The target is a PemK/MazF family toxin from a type II toxin-antitoxin system of Bacteroidales. Its binding site is a stretch of strands and adjoining loops, where hydrophobic side chains lie among polar and charged ones. The binder is a 78-residue miniprotein. Every structure and binding effect described here is a computational prediction, not a measurement.

Target sequence: MVVSSVEQREIVEVPFIMPDGSILPHPALVISRNELQEDEDGMFYAVLISTKNHFPEYTIKIQDEWLNKPLGKQSFFITHLVNMFNVSDVMKRNNRFIKKNHFDEVIDVIINNIIG

Starting binder: MDPERVKEIILRVVFNGEELTEEDKKLVSPFFTPKQFANVVRRLRRLKKTASPEVVEFMAEFTVRQQALFLEYFKLEA

This is the structural model for those sequences.
């Protein structure tokens, strides 16, 4: 089935190209408004999620209760790593969402601590 | 990985309509899947309709550099 849209606050799996050329799905949090996808041919922005905390100053530890479906491993939003994707890039969806109040906190971190 | 050459390839495709050579494909493949590359080109062609060549070049560079940062973070996880 072809992915035709994603939702703000949804955690989707996007492609990461490994050094050997293989492609792995990897979670990312959709931060852009849904209207952007419609206006710009499927474009969305997402924040990297990772189990590694290489740069603690820029990471937010994810709590299980923030998500309708926990990730299963201790994970972090890597707030300085925001990238552009197309909905057609999405490899996998799991109907996983962050609750609105915690999403707003992630957005506040990005605005105040990363952007300025 | 050679982000400057990949940027140049993207801009050549966007502005001149050229097809990728086999050498181009080797340079691009560490950064983008074929679908991702097509989406980048399509987005930049849309931008070209309303923005200066300098803005399109900036966005091509941003796109390649940001993708490289994402991939580098994953490499550190390995």
């Amino acid at each position: 089935m072809v992915v035709s849209s994603v939702e703000q606050r949804e955690i989707v799996e996007v492609p990461f190209i490994m050094p050997d050329g293989s492609i792995l799905p990897h979670p990312a949090l959709v931060i852009s408004r849904n209207e952007l996808q419609e206006d710009e041919d499927g474009m969305f922005y997402a924040v990297l999620i990772s189990t590694k905390n290489h740069f603690p100053e820029y990471t937010i530890k994810i709590q299980d209760e923030w998500l309708n479906k926990p990730l299963g491993k201790q994970s972090f939003f890597i707030t300085h790593l925001v990238n552009m994707f197309n909905v057609s890039d999405v490899m996998k969806r799991n109907n996983r969402f962050i609750k609105k109040n915690h999403f707003d906190e992630v957005i506040d971190v990005i605005i105040n601590n990363i952007i300025g | 990985m050679d982000p400057e050459r990949v940027k140049e390839i993207i801009l050549r495709v966007v502005f001149n309509g050229e097809e990728l050579t086999e050498e181009d494909k080797k340079l691009v493949s560490p950064f983008f899947t074929p679908k991702q590359f097509a989406n980048v080109v399509r987005r930049l062609r849309r931008l070209k309709k309303t923005a200066s060549p300098e803005v399109v070049e900036f966005m091509a560079e941003f796109t390649v550099r940001q993708q490289a940062l994402f991939l580098e973070y994953f490499k550190l996880e390995a």

The binder's third helix faces an acidic region formed by target D39, E40, D41 and D89. Its fourth helix lies across target F16, L48 and L81 and reaches the target loop from K52 to F55. Each variant is made from the best design so far, called the parent, and compared with it. Replacements always refer to the binder.

A78Q changes the binder's C-terminal residue, an alanine with no lasting contact to the target. Built from the starting design, this variant is predicted to be the stronger binder, and it becomes the parent. The glutamine rests against target M18, while binder Y73 adds a hydrogen bond to the backbone of target H54. The longer side chain probably reaches surface that alanine cannot.

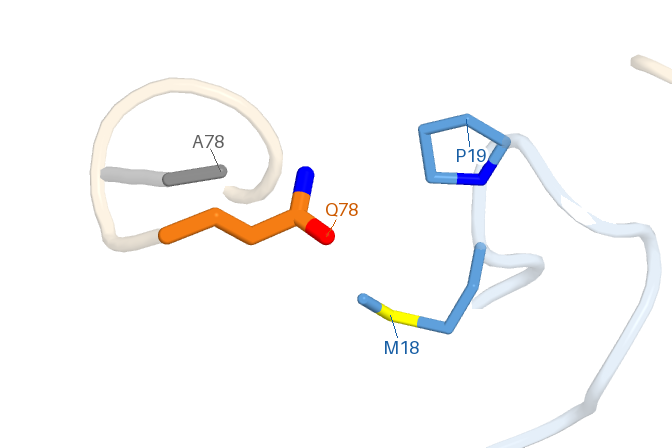
A78Q beside target M18 and P19, with the old side chain in gray, the new one in orange and target residues in blue. Only one of the repeated predictions is pictured each time, with dashes for its possible hydrogen bonds; a bond that most other predictions lack is treated as absent in the text.

T33V+Q36M replaces a loop threonine that lies against target I17 and I23, and a third-helix glutamine that touches target P15. The change decreases predicted affinity, and the parent is retained. The variant cannot be placed reliably on the target, so there are no contacts to explain the loss or assign it to either replacement.

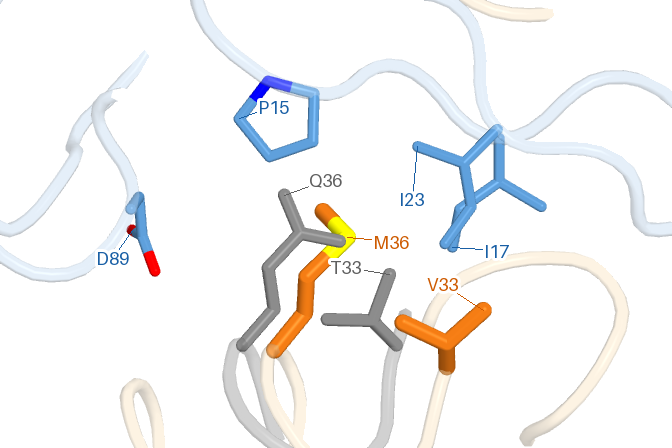
T33V+Q36M with target P15, I17, I23 and D89.

F70M+Q78R alters the terminal glutamine on target M18 and a fourth-helix phenylalanine that touches target F16, L48, L81, V82, N83 and F85. This binder is computed to bind more weakly than the parent and is set aside. Methionine loses target V82 and F85, while arginine lies against target P19 and forms a salt bridge with D20. Packing on target M84 also thins. The new charge pair apparently fails to offset these losses, though the two replacements cannot be judged separately.

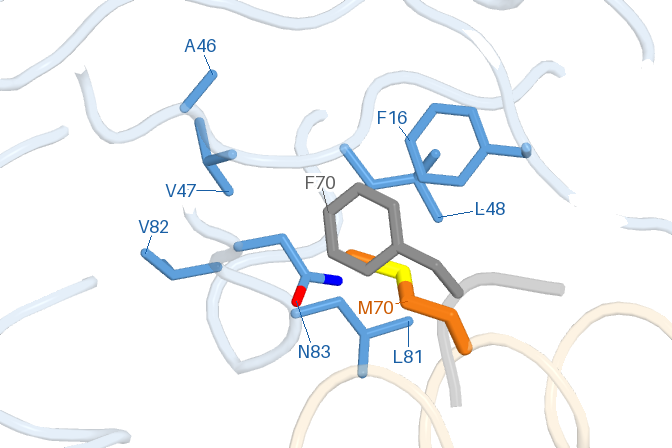
F70M among target F16, L48, L81, V82 and N83.

R43F+F70Q replaces the same phenylalanine, together with a third-helix arginine that lies on target M43 and M84. Predicted binding goes up sharply, and both replacements pass into the parent. Binder F43 keeps both methionine contacts and adds target E40. Binder Q70 gives up most of the old ring's packing, but stays on target F16 and hydrogen-bonds to N83. An aromatic ring suits methionine neighbors, and an amide suits an asparagine, so either replacement or both could account for the gain.

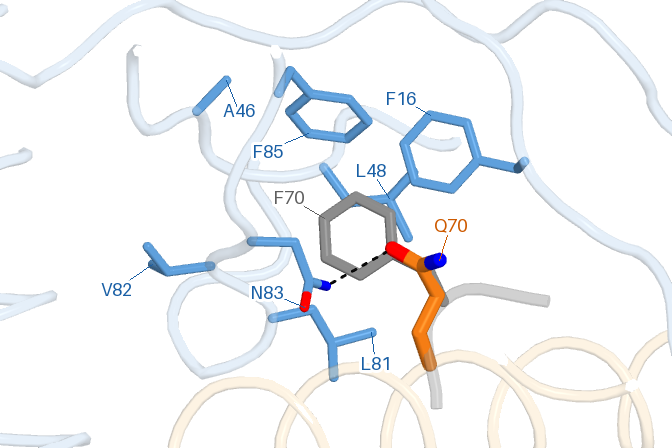
F70Q among target F16, L48, L81, N83 and F85.

N39D puts a negative charge in the third helix, where the asparagine touches target N86. The expected effect on affinity is beneficial, and the aspartate is carried forward. It sits close to target D89, a pairing that would ordinarily repel. Nearby, binder K35 moves its hydrogen bond from the backbone of target S88 to the side chain, but the contacts do not clearly explain the improvement.

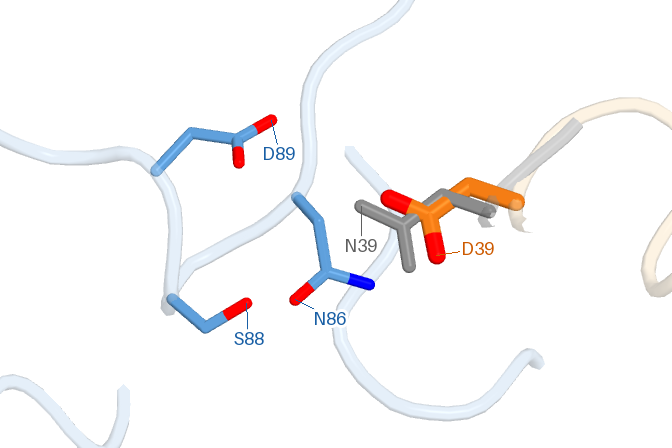
N39D near target N86, S88 and D89.

Y73L replaces a fourth-helix tyrosine that nestles among target L48, S50, H54, F55, I78 and L81, with hydrogen bonds to S50 and the backbone of K52. Beside its parent, the variant is modelled as the weaker binder and is dropped. Leucine reaches only target F55 and L81 and makes neither hydrogen bond. It is probably too small to fill this pocket.

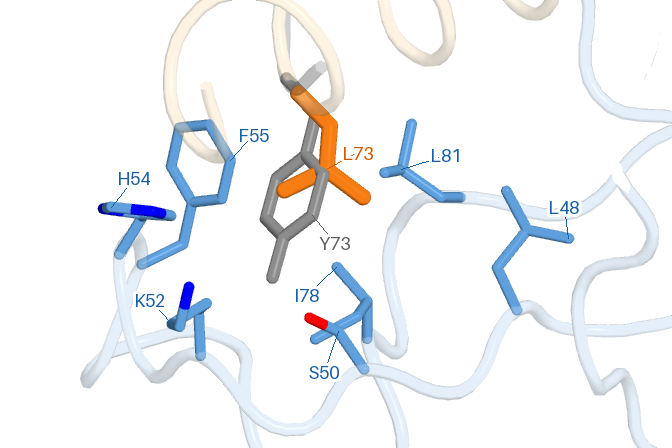
Y73L with target L48, S50, H54, F55, I78 and L81.

R45K exchanges one basic residue for another at a third-helix position with no persistent target contact. The change does not appreciably alter predicted affinity, and the parent keeps its arginine. Lysine finds no partner on the target either, which is the likely reason.

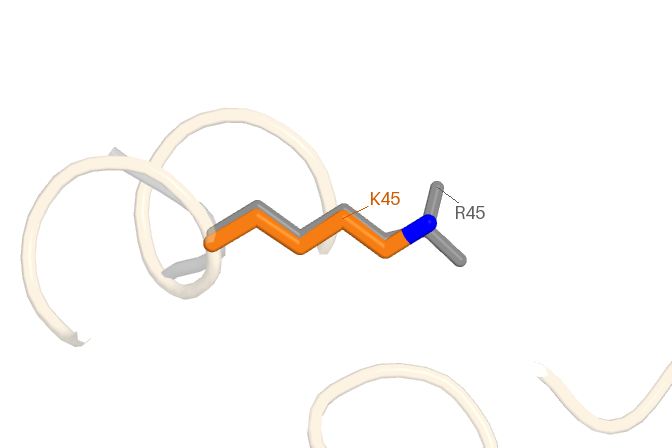
R45K, with no target residue close enough to be drawn.

Y73W puts a larger ring in place of the tyrosine held between target L48, F55 and their neighbors. This binder is predicted to bind about as strongly as the parent, so tyrosine stays. Tryptophan covers the same pocket and also touches target K52 and H80, without the tyrosine's hydrogen bonds. Aromatic packing may therefore matter more here than those bonds.

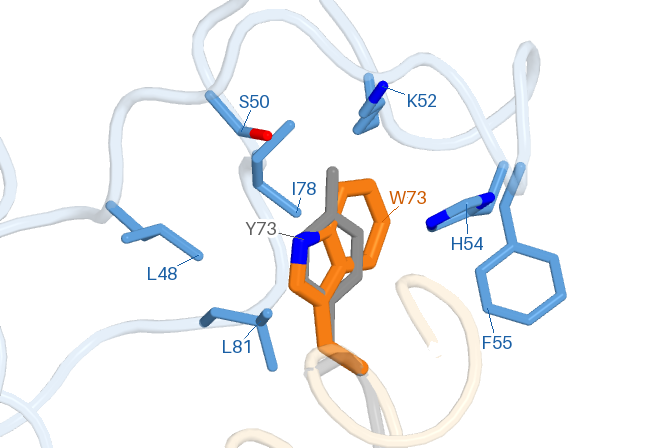
Y73W with target L48, S50, K52, H54, F55 and L81.

Q67V+E77D changes two fourth-helix residues: a glutamine that grazes target N83, and a glutamate that hydrogen-bonds to target S50 and lies against K52 and H54. Computed binding goes up, and the pair joins the parent. Valine remains only marginally in contact with target N83. The shorter aspartate stays against target K52 and now hydrogen-bonds to H54. That change of partner is a plausible cause, but neither replacement is tested alone.

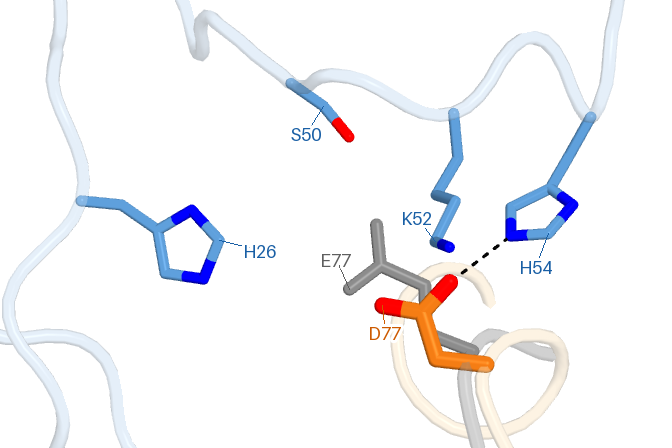
E77D beside target H26, S50, K52 and H54.

S29A+Y73F removes two hydroxyl groups, one from a second-helix serine that brushes target I17 and one from the tyrosine bonded to target S50 and K52. Essentially no effect on affinity is expected, and the parent stands. Alanine is as peripheral as serine, and phenylalanine preserves the pocket packing without the hydrogen bonds. Taken with the leucine and tryptophan variants, this suggests that the ring does most of the work.

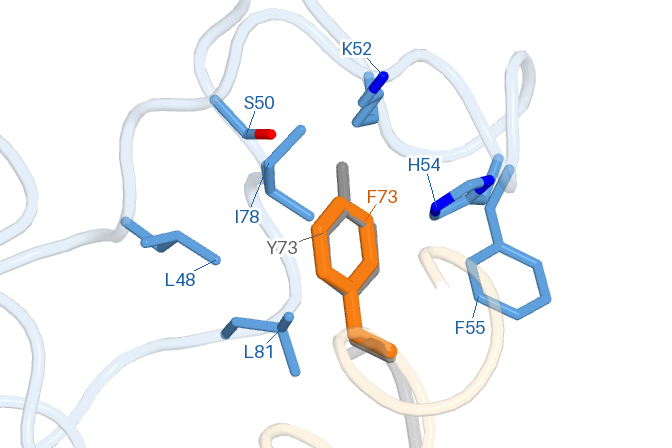
Y73F with target L48, S50, K52, H54, F55 and I78.

F37Y adds a hydroxyl to a third-helix phenylalanine that has no regular contact with the target. The variant is predicted to be neither stronger nor weaker than the parent and is not adopted. Tyrosine also stays out of the interface, so its hydroxyl presumably has nothing on the target to engage.

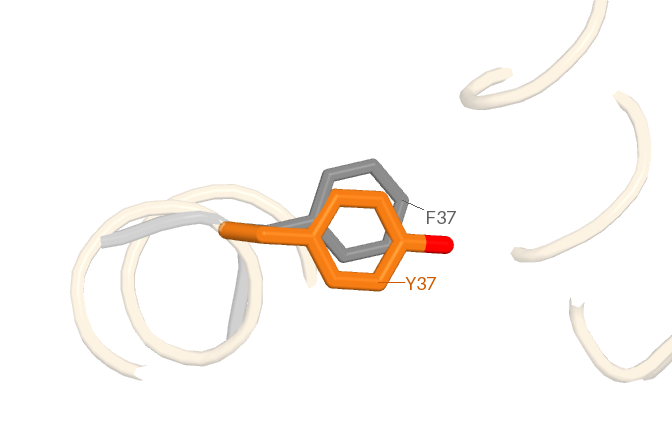
F37Y, with no target residue near enough to show.

F74A removes a fourth-helix ring that contacts target F16, M18, P19, H26 and L48. The change decreases modelled affinity, and phenylalanine is retained. Alanine still touches target F16, M18 and P19 but falls short of H26 and L48, probably leaving part of a largely hydrophobic patch uncovered.

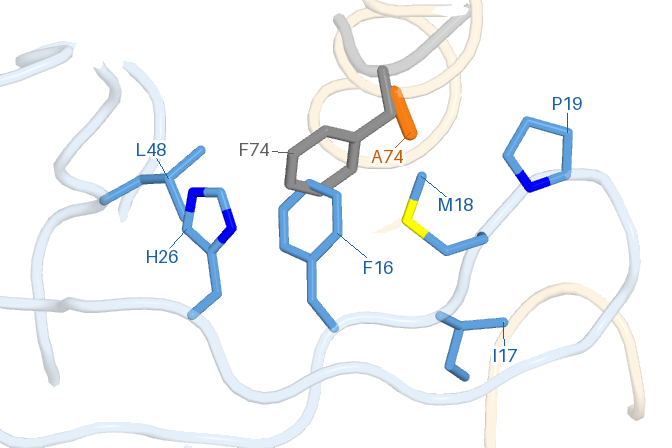
F74A among target F16, M18, P19, H26 and L48.

K35R+Q66S involves both interface helices. Binder K35 hydrogen-bonds to target S88 and forms a salt bridge with D89, while binder Q66 hydrogen-bonds to the backbone of target H80 and V82. This binder is predicted to bind far more weakly than the parent and is discarded. Arginine keeps the bond to target S88 but loses the salt bridge, and serine scarcely reaches target V82 and N83. Both losses are of polar contacts that depend on reach and geometry, and either may contribute.

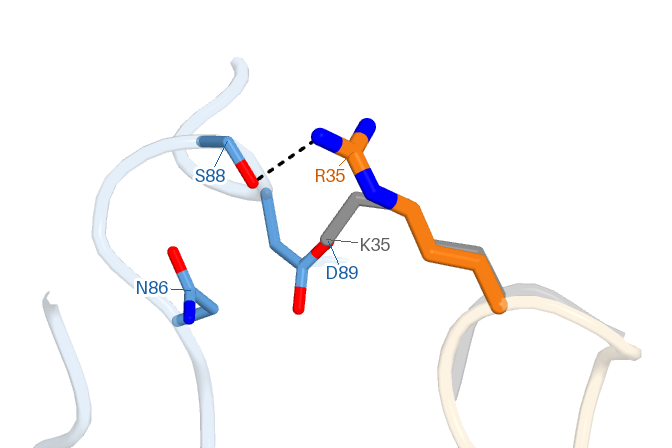
K35R near target N86, S88 and D89.

F74T+L76T replaces the ring on the target patch around F16 and H26, along with a fourth-helix leucine lying against target H54 and F55. Predicted binding goes down steeply, leaving the parent in place. Binder T74 touches only target F16, and binder T76 trades packing for a hydrogen bond to target H54. Binder Y73 also loses its hold on target S50. Lost hydrophobic coverage is a likely cause, in keeping with F74A, and two β-branched residues may also unsettle the helix.

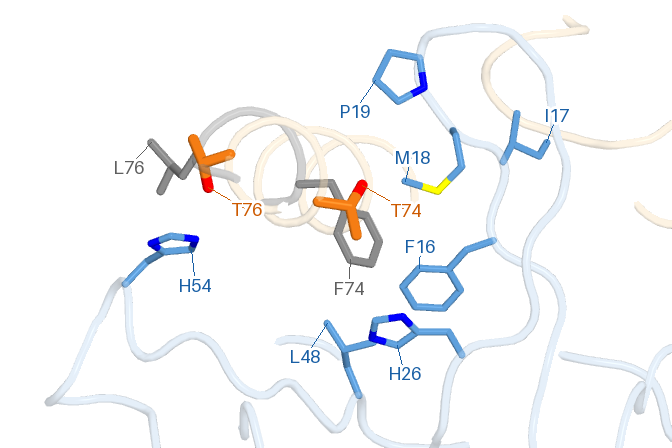
F74T+L76T with target F16, M18, P19, H26, L48 and H54.

K35H+D77Y replaces the lysine paired with target S88 and D89 and the aspartate that meets target K52 and H54. The expected effect on affinity is detrimental, and neither replacement is kept. Histidine hydrogen-bonds to target S88 and D89 but forms no salt bridge. Tyrosine bonds to target H26 and S50 in place of H54. The new hydrogen bonds seem not to repay what the charged residues supply, although the share of each position is unknown.

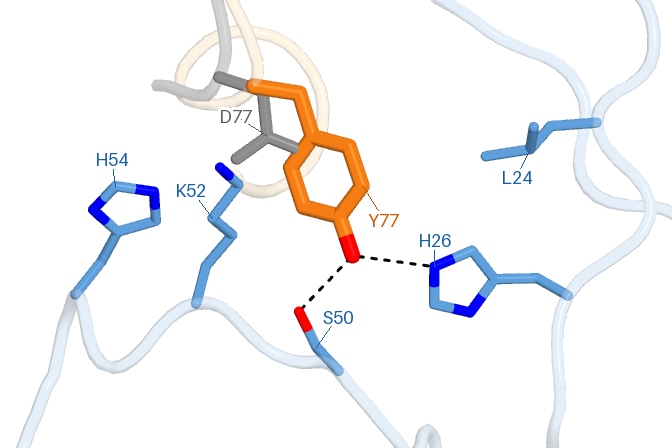
D77Y beside target H26, S50, K52 and H54.

R45K+V67K combines the earlier exchange outside the interface with replacement of the valine that skims target N83. The variant is computed to be neither stronger nor weaker than the parent, which is retained. Binder K45 makes no lasting contact, and binder K67 only grazes target N83. Position 67 probably tolerates such different side chains because it engages the target so little.

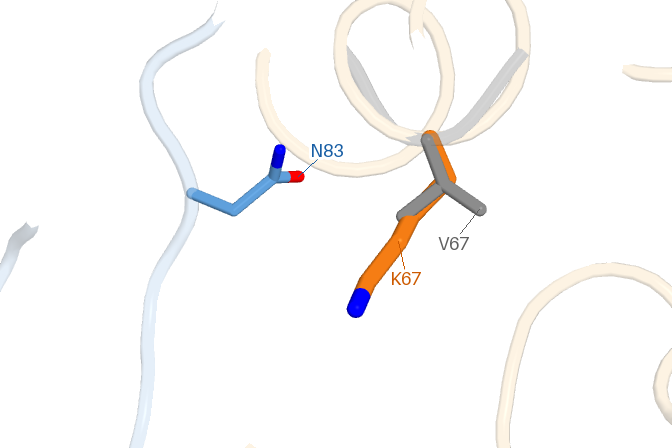
V67K beside target N83.

The best design overall carries N39D+R43F+Q67V+F70Q+E77D+A78Q. It is predicted to bind far more strongly than the starting design, and its interface is modelled with confidence.

Final binder: MDPERVKEIILRVVFNGEELTEEDKKLVSPFFTPKQFADVVRFLRRLKKTASPEVVEFMAEFTVRQVALQLEYFKLDQ

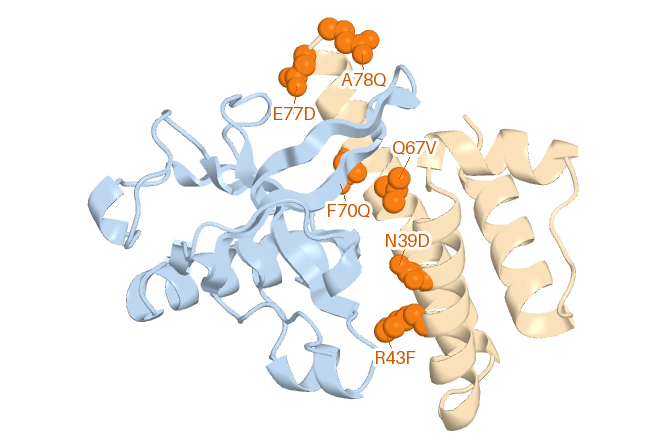
The final complex, with the target in pale blue, the binder in pale orange and side chains that differ from the start as orange spheres.

The predictions favor a binder whose fourth helix presents two adjacent aromatic rings. Binder position 73 fills the pocket lined by target L48, F55, I78 and L81, where tyrosine, tryptophan and phenylalanine serve about equally. Binder F74 covers the patch around target F16 and H26. Around these rings, the favored design has Q66 reaching the target backbone, Q70 bonded to target N83, L76 and D77 on the target loop around H54, and a terminal glutamine near target M18 and P19.

On the third helix, the favored arrangement sets binder F43 against target M43 and M84, with binder K35, R42 and R46 paired to target D89, D41 and E40 respectively. Aspartate is preferred to asparagine at binder position 39, for reasons that remain unclear. Support for binder positions 35, 43, 66, 70, 76 and 77 comes only from paired replacements, and support for R42 and R46 only from modelled contacts.

The predictions argue against small or nonaromatic side chains at binder positions 73 and 74. They also disfavor the combinations that give up the K35 salt bridge, shorten Q66, or make T33 and Q36 hydrophobic together. The replacements tried at binder positions 29, 37 and 45, which lie at or beyond the edge of the interface, offer no predicted gain.